# Sequential single and combined changes in a minibinder against a DUF6898 domain-containing protein

The target is a DUF6898 domain-containing protein from Alphaproteobacteria, possibly one domain of a longer chain.

Target sequence: MKEVILEFIVHGSYVKVSAVDPVSGTEVSIVGDRKAEQSYLESVATKKLAMVLKKNAQVRGHGFSSDSC

Starting minibinder, the first incumbent: SDREAIEYIVRLLTRVDLMMIDISERGGSSPDERAEIKAIMEEIIRRARALDGPEIIPLRAYIRDFYYHVYDFFGGEVLQ

All structures and binding effects reported here were computed, not measured; they are plausible, but they remain predictions.

## 1. I45V

I45 sits on the binder's helix 2, where it had no lasting contact with the target. The change shortened one aliphatic side chain to another. The calculation was indifferent to it, and the incumbent was retained. V45 likewise stayed clear of the target. A likely reason is that so mild a swap, made outside the interface, left the binding surface as it was.

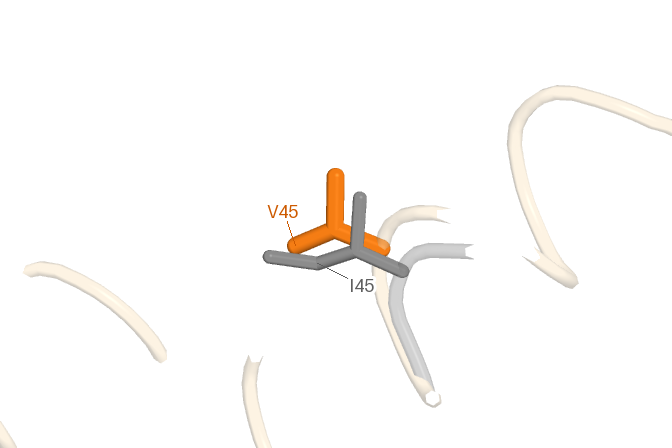
Close-up of I45V, with the old side chain in gray and the new one in orange (target residues would be blue, but none is close enough to be drawn). Only one of the repeated predictions is pictured each time, with dashes for its possible hydrogen bonds; a bond that most other predictions lack is treated as absent in the text.

## 2. L18Y, M20F, H69D

On the binder's helix 1, L18 lay against the target's V44 and M20 against its M51. On helix 3, H69 rested on the target's K48. All three were changed together. The variant was strongly disfavored by the calculation, and the incumbent stayed in place.

Y18 kept V44 and added both contact and a hydrogen bond with the target's Y40, while F20 held on to M51. D69 lost K48, although its negative charge might have been expected to suit a lysine. Elsewhere, the binder's E55 gained contact with G12 and a hydrogen bond from its backbone to Y14. These contacts do not explain so large a loss, and no single change can be blamed.

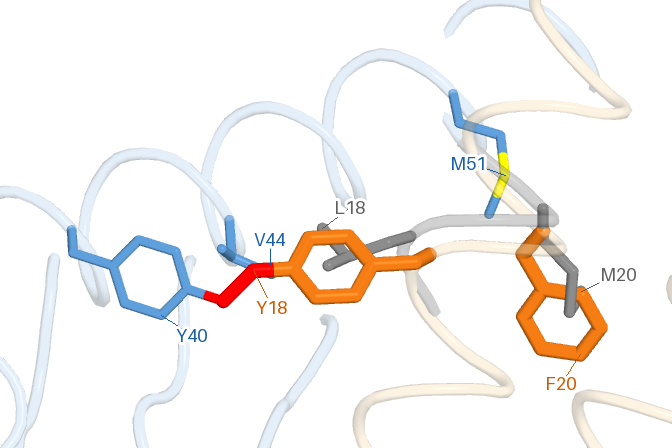
Close-up of L18Y and M20F, with the target's Y40, V44 and M51.

## 3. I21E

I21, on helix 1, lay across the target's K47 and K48. Here it became glutamate, the only change in the variant. The calculation disfavored it, so the incumbent was kept.

E21 formed a salt bridge with K47 but no longer touched K48. Nearby, L18 lost V44, M20 lost M51, and T14 lost its side-chain hydrogen bond to the backbone of V31. E55 gained contact with G12 and a backbone hydrogen bond to Y14, and F73 gained a backbone hydrogen bond to K55. The likely reason is that a charged side chain is a poor replacement for a nonpolar one here, even with a lysine to pair with.

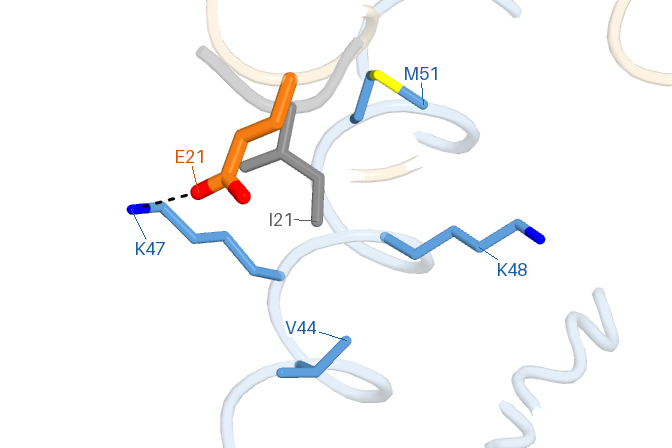
Close-up of I21E, with the target's V44, K47, K48 and M51.

## 4. L59W

L59 sits on helix 3 and rested against the target's Y14. Tryptophan took its place, with nothing else altered. This variant, too, was disfavored by the calculation, and the incumbent was not replaced.

W59 kept Y14 and reached V31 as well, and F73 gained a backbone hydrogen bond to K55. In exchange, R3 lost S13, V10 lost G32 and Y62 lost its packing against S29. The larger side chain probably disturbed the fit of its neighbors.

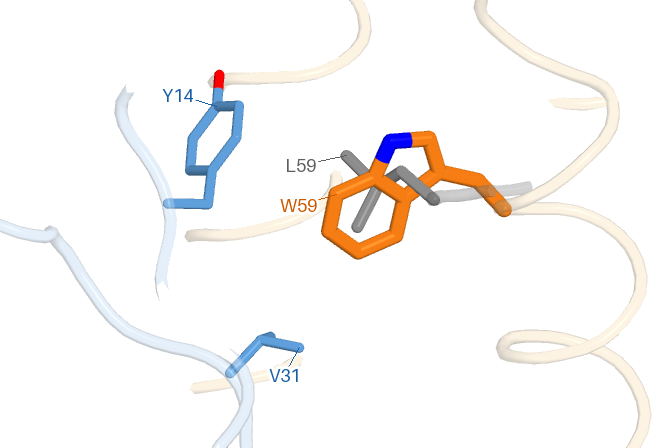
Close-up of L59W, with the target's Y14 and V31.

## 5. L18F, S24V, E25R

All three positions lie on helix 1. L18 touched the target's V44; S24 touched M51 and made a backbone hydrogen bond to K54; E25 only grazed K47. With the changes combined, the calculation found no real difference, and the incumbent carried on.

F18 kept V44. V24 gave up the hydrogen bond but lay against M51, K54 and K55, while R25 made only a glancing contact with K54. I21 gained M51, E55 gained G12 and F73 gained K55, whereas M20 lost M51 and T14 lost its hydrogen bond to V31. Added nonpolar contact may have offset the lost hydrogen bonds, though the separate effects are unknown.

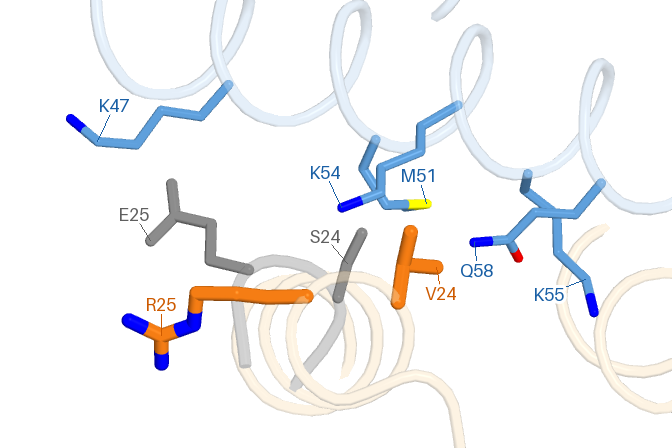
Close-up of S24V and E25R, with the target's K47, M51, K54, K55 and Q58.

## 6. L18R, E55Q, Y62F

L18 again began against the target's V44. On helix 3, E55 hydrogen-bonded to both the side chain and the backbone of S13, and Y62 lay across K16, S29, I30 and V31 while hydrogen-bonding to the backbone of S29. The calculation scored the combined variant as neutral, and the incumbent remained.

R18 let go of V44 and came only marginally near Y40. Q55 lost S13 and just brushed Y14. F62 kept all of the tyrosine's packing but not its hydrogen bond, as expected of a side chain without a hydroxyl. Gains and losses may be hidden within the combination, so none of these contacts can be called dispensable.

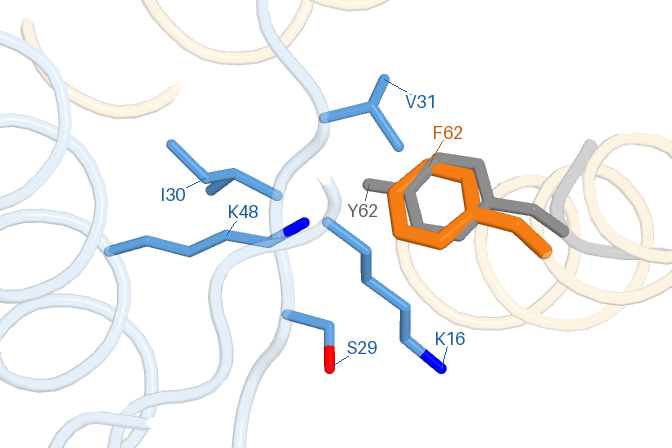
Close-up of Y62F, with the target's K16, S29, I30, V31 and K48.

## 7. L18W, S24W, H69M

This variant placed tryptophan at two helix 1 positions, L18 (against the target's V44) and S24 (against M51, with a backbone hydrogen bond to K54). It also replaced H69 on helix 3, which rested on K48, with methionine. The combination was disfavored by the calculation, leaving the incumbent unchanged.

W18 touched Y40, V44 and K47 and hydrogen-bonded to Y40. W24 covered M51, K54 and K55 but lost the hydrogen bond, and M69 kept K48. The interface therefore looked richer, not poorer, and the contacts do not explain the result.

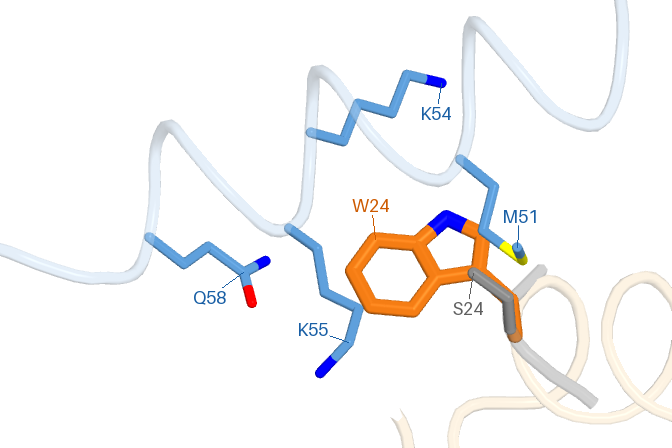
Close-up of S24W, with the target's M51, K54, K55 and Q58.

## 8. I6M, D17W, F73M

I6, on helix 1, touched the target's Y14. Further along that helix, D17 lay against K48 and formed a salt bridge with it. F73, near the end of helix 3, rested on M51. Changed together, they gave a variant strongly disfavored by the calculation, and the incumbent held.

M6 kept Y14 and added S13, and M73 kept M51. W17 touched V44, K48 and M51, but the salt bridge was gone. L18 lost V44, I21 lost K48 and T14 lost its hydrogen bond to V31, while E55 gained a backbone hydrogen bond to Y14 and D72 a salt bridge with K55. Losing a negative charge beside K48 is a plausible cause, but the other changes cannot be excluded.

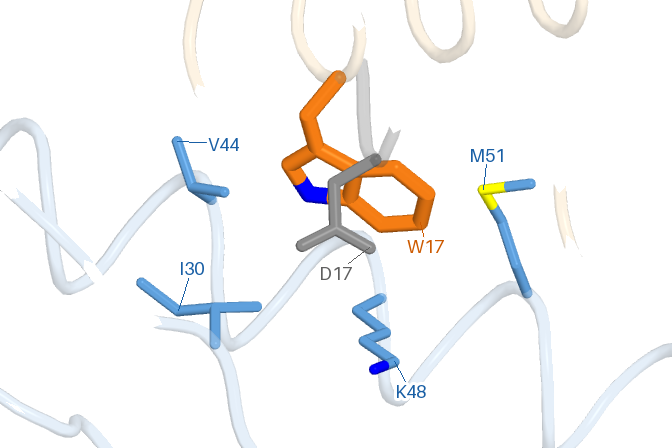
Close-up of D17W, with the target's I30, V44, K48 and M51.

## 9. V10A, L59I, F73Q

V10, on helix 1, lay against the target's Y14, V31 and G32. On helix 3, L59 touched Y14 and F73 touched M51. The calculation disfavored the three changes as a set, and the incumbent was kept.

A10 retained only G32, I59 still met Y14, and Q73 exchanged M51 for K55. M20 lost M51 as well. I6 gained S13, and R11 gained contact and a salt bridge with D33, without rescuing the variant. Reduced nonpolar contact is the likeliest reason, though the share of each change is unknown.

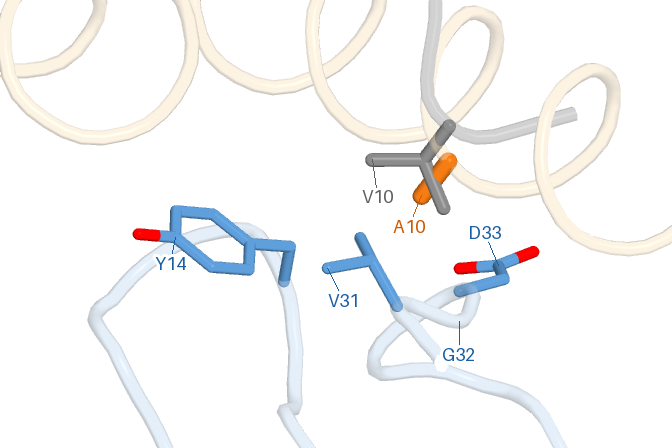
Close-up of V10A, with the target's Y14, V31, G32 and D33.

## 10. S24D

S24 on helix 1 touched the target's M51 and made a backbone hydrogen bond to K54. Aspartate was introduced there alone. The change was neither favored nor disfavored by the calculation, and the incumbent stood.

D24 preserved both interactions and added a salt bridge with K54. The extra pairing may have brought little net benefit because charged groups must give up some of their water to meet.

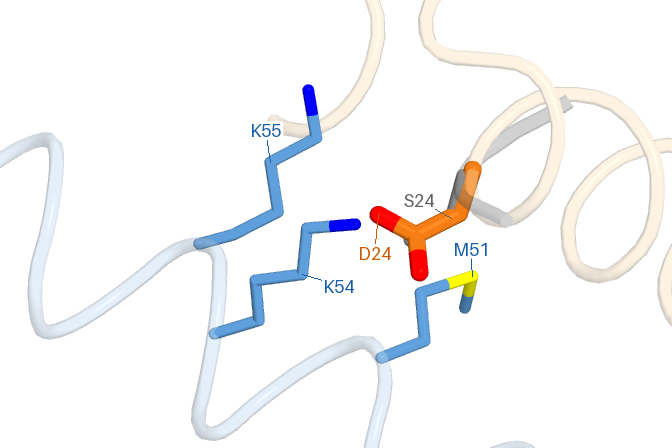
Close-up of S24D, with the target's M51, K54 and K55.

## 11. S24E, E55D, F66I

S24 was changed once more, now to glutamate, from the same contacts with the target's M51 and K54. E55, which hydrogen-bonded to S13, became aspartate, and F66, a helix 3 residue that only skimmed K48, became isoleucine. The calculation strongly disfavored the set, and the incumbent was retained.

E24 kept M51 and formed a salt bridge with K55, but lost the backbone hydrogen bond. D55 lost S13 and made a backbone hydrogen bond to Y14 instead. I66 still skimmed K48. D17 lost its packing on K48, M20 lost M51 and Y62 lost K16. Losing S13 cannot by itself be the explanation, since Q55 lost it too in a neutral variant; the cause remains open.

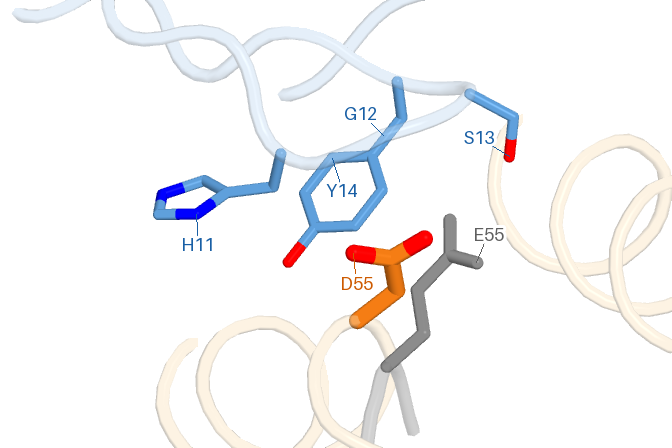
Close-up of E55D, with the target's H11, G12, S13 and Y14.

## 12. R3Y

R3, near the start of helix 1, lay against the target's S13. It was changed to tyrosine on its own. The calculation saw no meaningful difference, so the incumbent was not displaced. Y3 rested on S13 just as the arginine had, which suggests that this contact does not depend on a positive charge.

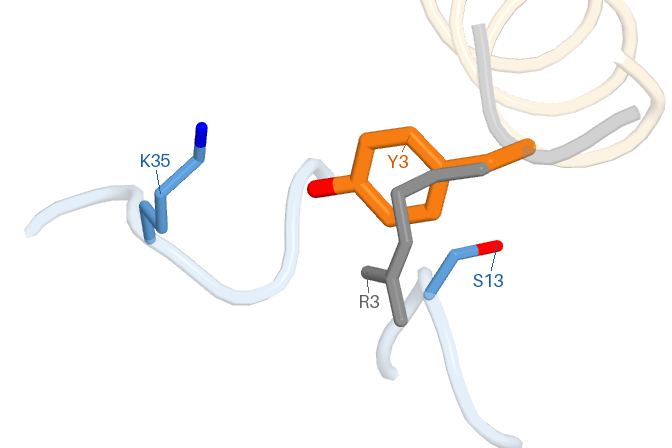
Close-up of R3Y, with the target's S13 and K35.

## 13. L18F, L59R, F73L

L18 touched the target's V44, L59 its Y14 and F73 its M51. This variant changed all three, placing an arginine at 59 between two nonpolar replacements. It was strongly disfavored by the calculation, and the incumbent stayed.

The complex could not be modelled with confidence, so the new contacts cannot be read. A charge in place of a leucine that faced an aromatic residue may have contributed, but the variant does not isolate it.

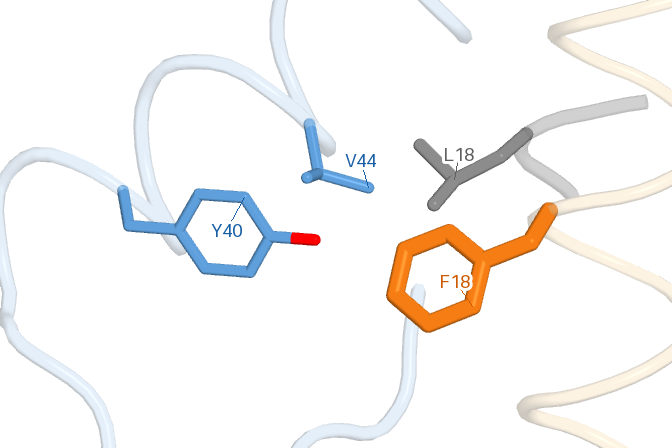
Close-up of L18F, with the target's Y40 and V44.

## 14. R34L

R34 lies on helix 2 and had no lasting contact with the target. Leucine replaced it as a lone change. The calculation favored this variant, which became the new incumbent.

L34 made no target contact either. At the far side of the interface, F73 gained packing on K55 and a backbone hydrogen bond to it. That hydrogen bond had also appeared in the disfavored I21E and L59W variants, so it is not a sufficient explanation. Removing a positive charge may have eased long-range repulsion from a lysine-rich target, but the contacts cannot confirm this.

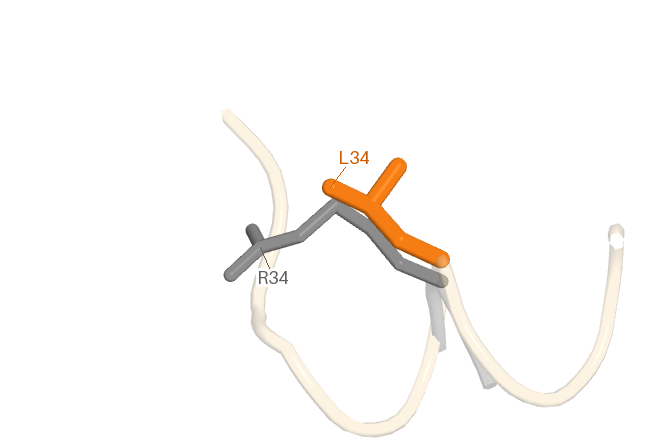
Close-up of R34L, with no target residue close enough to be drawn.

## 15. H69F, Y71R, F73Y

These helix 3 changes were made on the incumbent carrying L34. H69 rested on the target's K48, Y71 had no lasting contact, and F73 lay against M51 and K55 with a backbone hydrogen bond to K55. Together they were favored by the calculation, and the variant became the incumbent.

F69 kept K48 and extended to M51 and V52. R71 remained free of the target, and Y73 reproduced every contact of F73. The added nonpolar contact around F69 is the most visible gain, although the credit cannot be divided among the three.

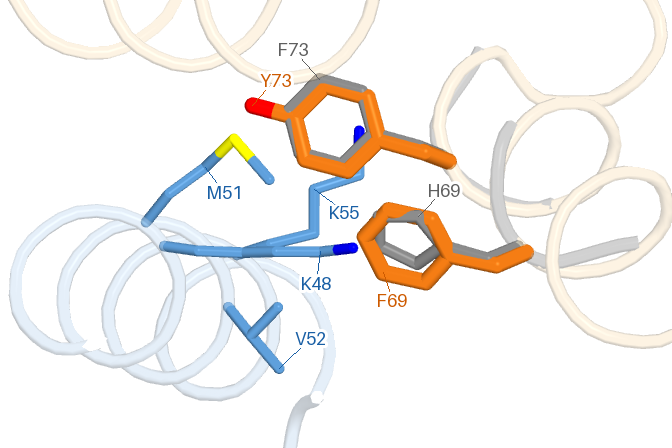
Close-up of H69F and F73Y, with the target's K48, M51, V52 and K55.

## 16. D52E

D52 occupies a loop of the binder, away from the target. Glutamate replaced it, alone, on the incumbent from variant 15. The calculation registered no clear effect, and that incumbent was kept. E52 also made no lasting contact, and the negative charge was conserved, which probably explains the neutrality.

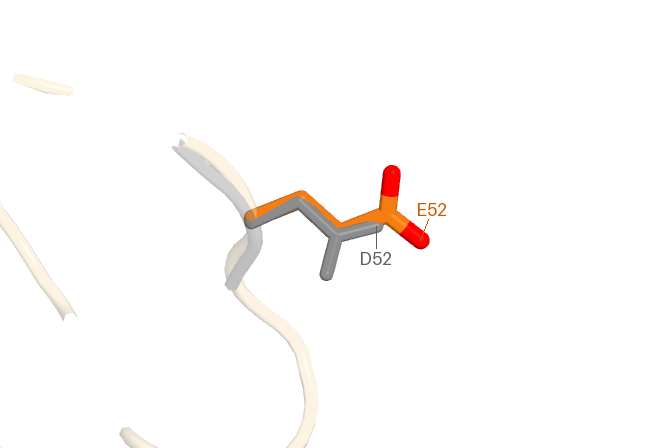
Close-up of D52E, with no target residue close enough to be drawn.

## The best design

The best design overall was variant 15, which carries R34L, H69F, Y71R and F73Y. The calculation favored it over the starting design.

Final sequence: SDREAIEYIVRLLTRVDLMMIDISERGGSSPDELAEIKAIMEEIIRRARALDGPEIIPLRAYIRDFYYFVRDYFGGEVLQ

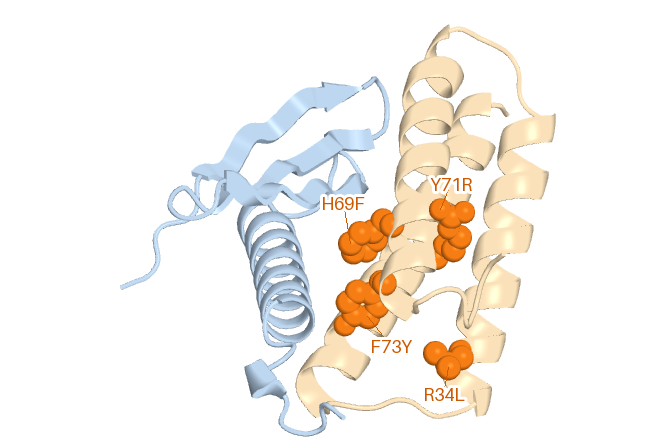
The whole final complex, with the target in pale blue, the binder in pale orange and the side chains that differ from the start as orange spheres.

## What this target wants from a binder

The predictions favor a two-helix surface, with the binder's helices 1 and 3 against the target. At the target's Y14, V31 and G32, they favor fitted nonpolar side chains: V10 and L59 served there. Tryptophan at 59 was disfavored on its own, while V10A, L59I and L59R were disfavored only within sets. Y62 covers the neighboring strand, and phenylalanine there was tolerated in a neutral set.

Along the target's lysine-bearing helix, the predictions favor mixed chemistry. Position 21 should stay nonpolar, as the lone glutamate showed. D17 offers K48 a negative charge, and its replacement by tryptophan coincided with a large loss. Position 24 accepted aspartate, so a new salt bridge need not bring a gain.

Near M51, V52 and K55, aromatic residues at 69 and 73 appeared in the best design. Methionine, glutamine or leucine at 73 fell in disfavored sets, as did aspartate or methionine at 69, but none was tested alone. At 18, phenylalanine and arginine each occurred in a neutral set, so the need for leucine is unproven.

What the predictions advise against is a charge in place of I21, extra bulk at 59, and the assumption that more contacts mean stronger predicted binding. Positions away from the interface also deserve attention: R34L was favored without touching the target.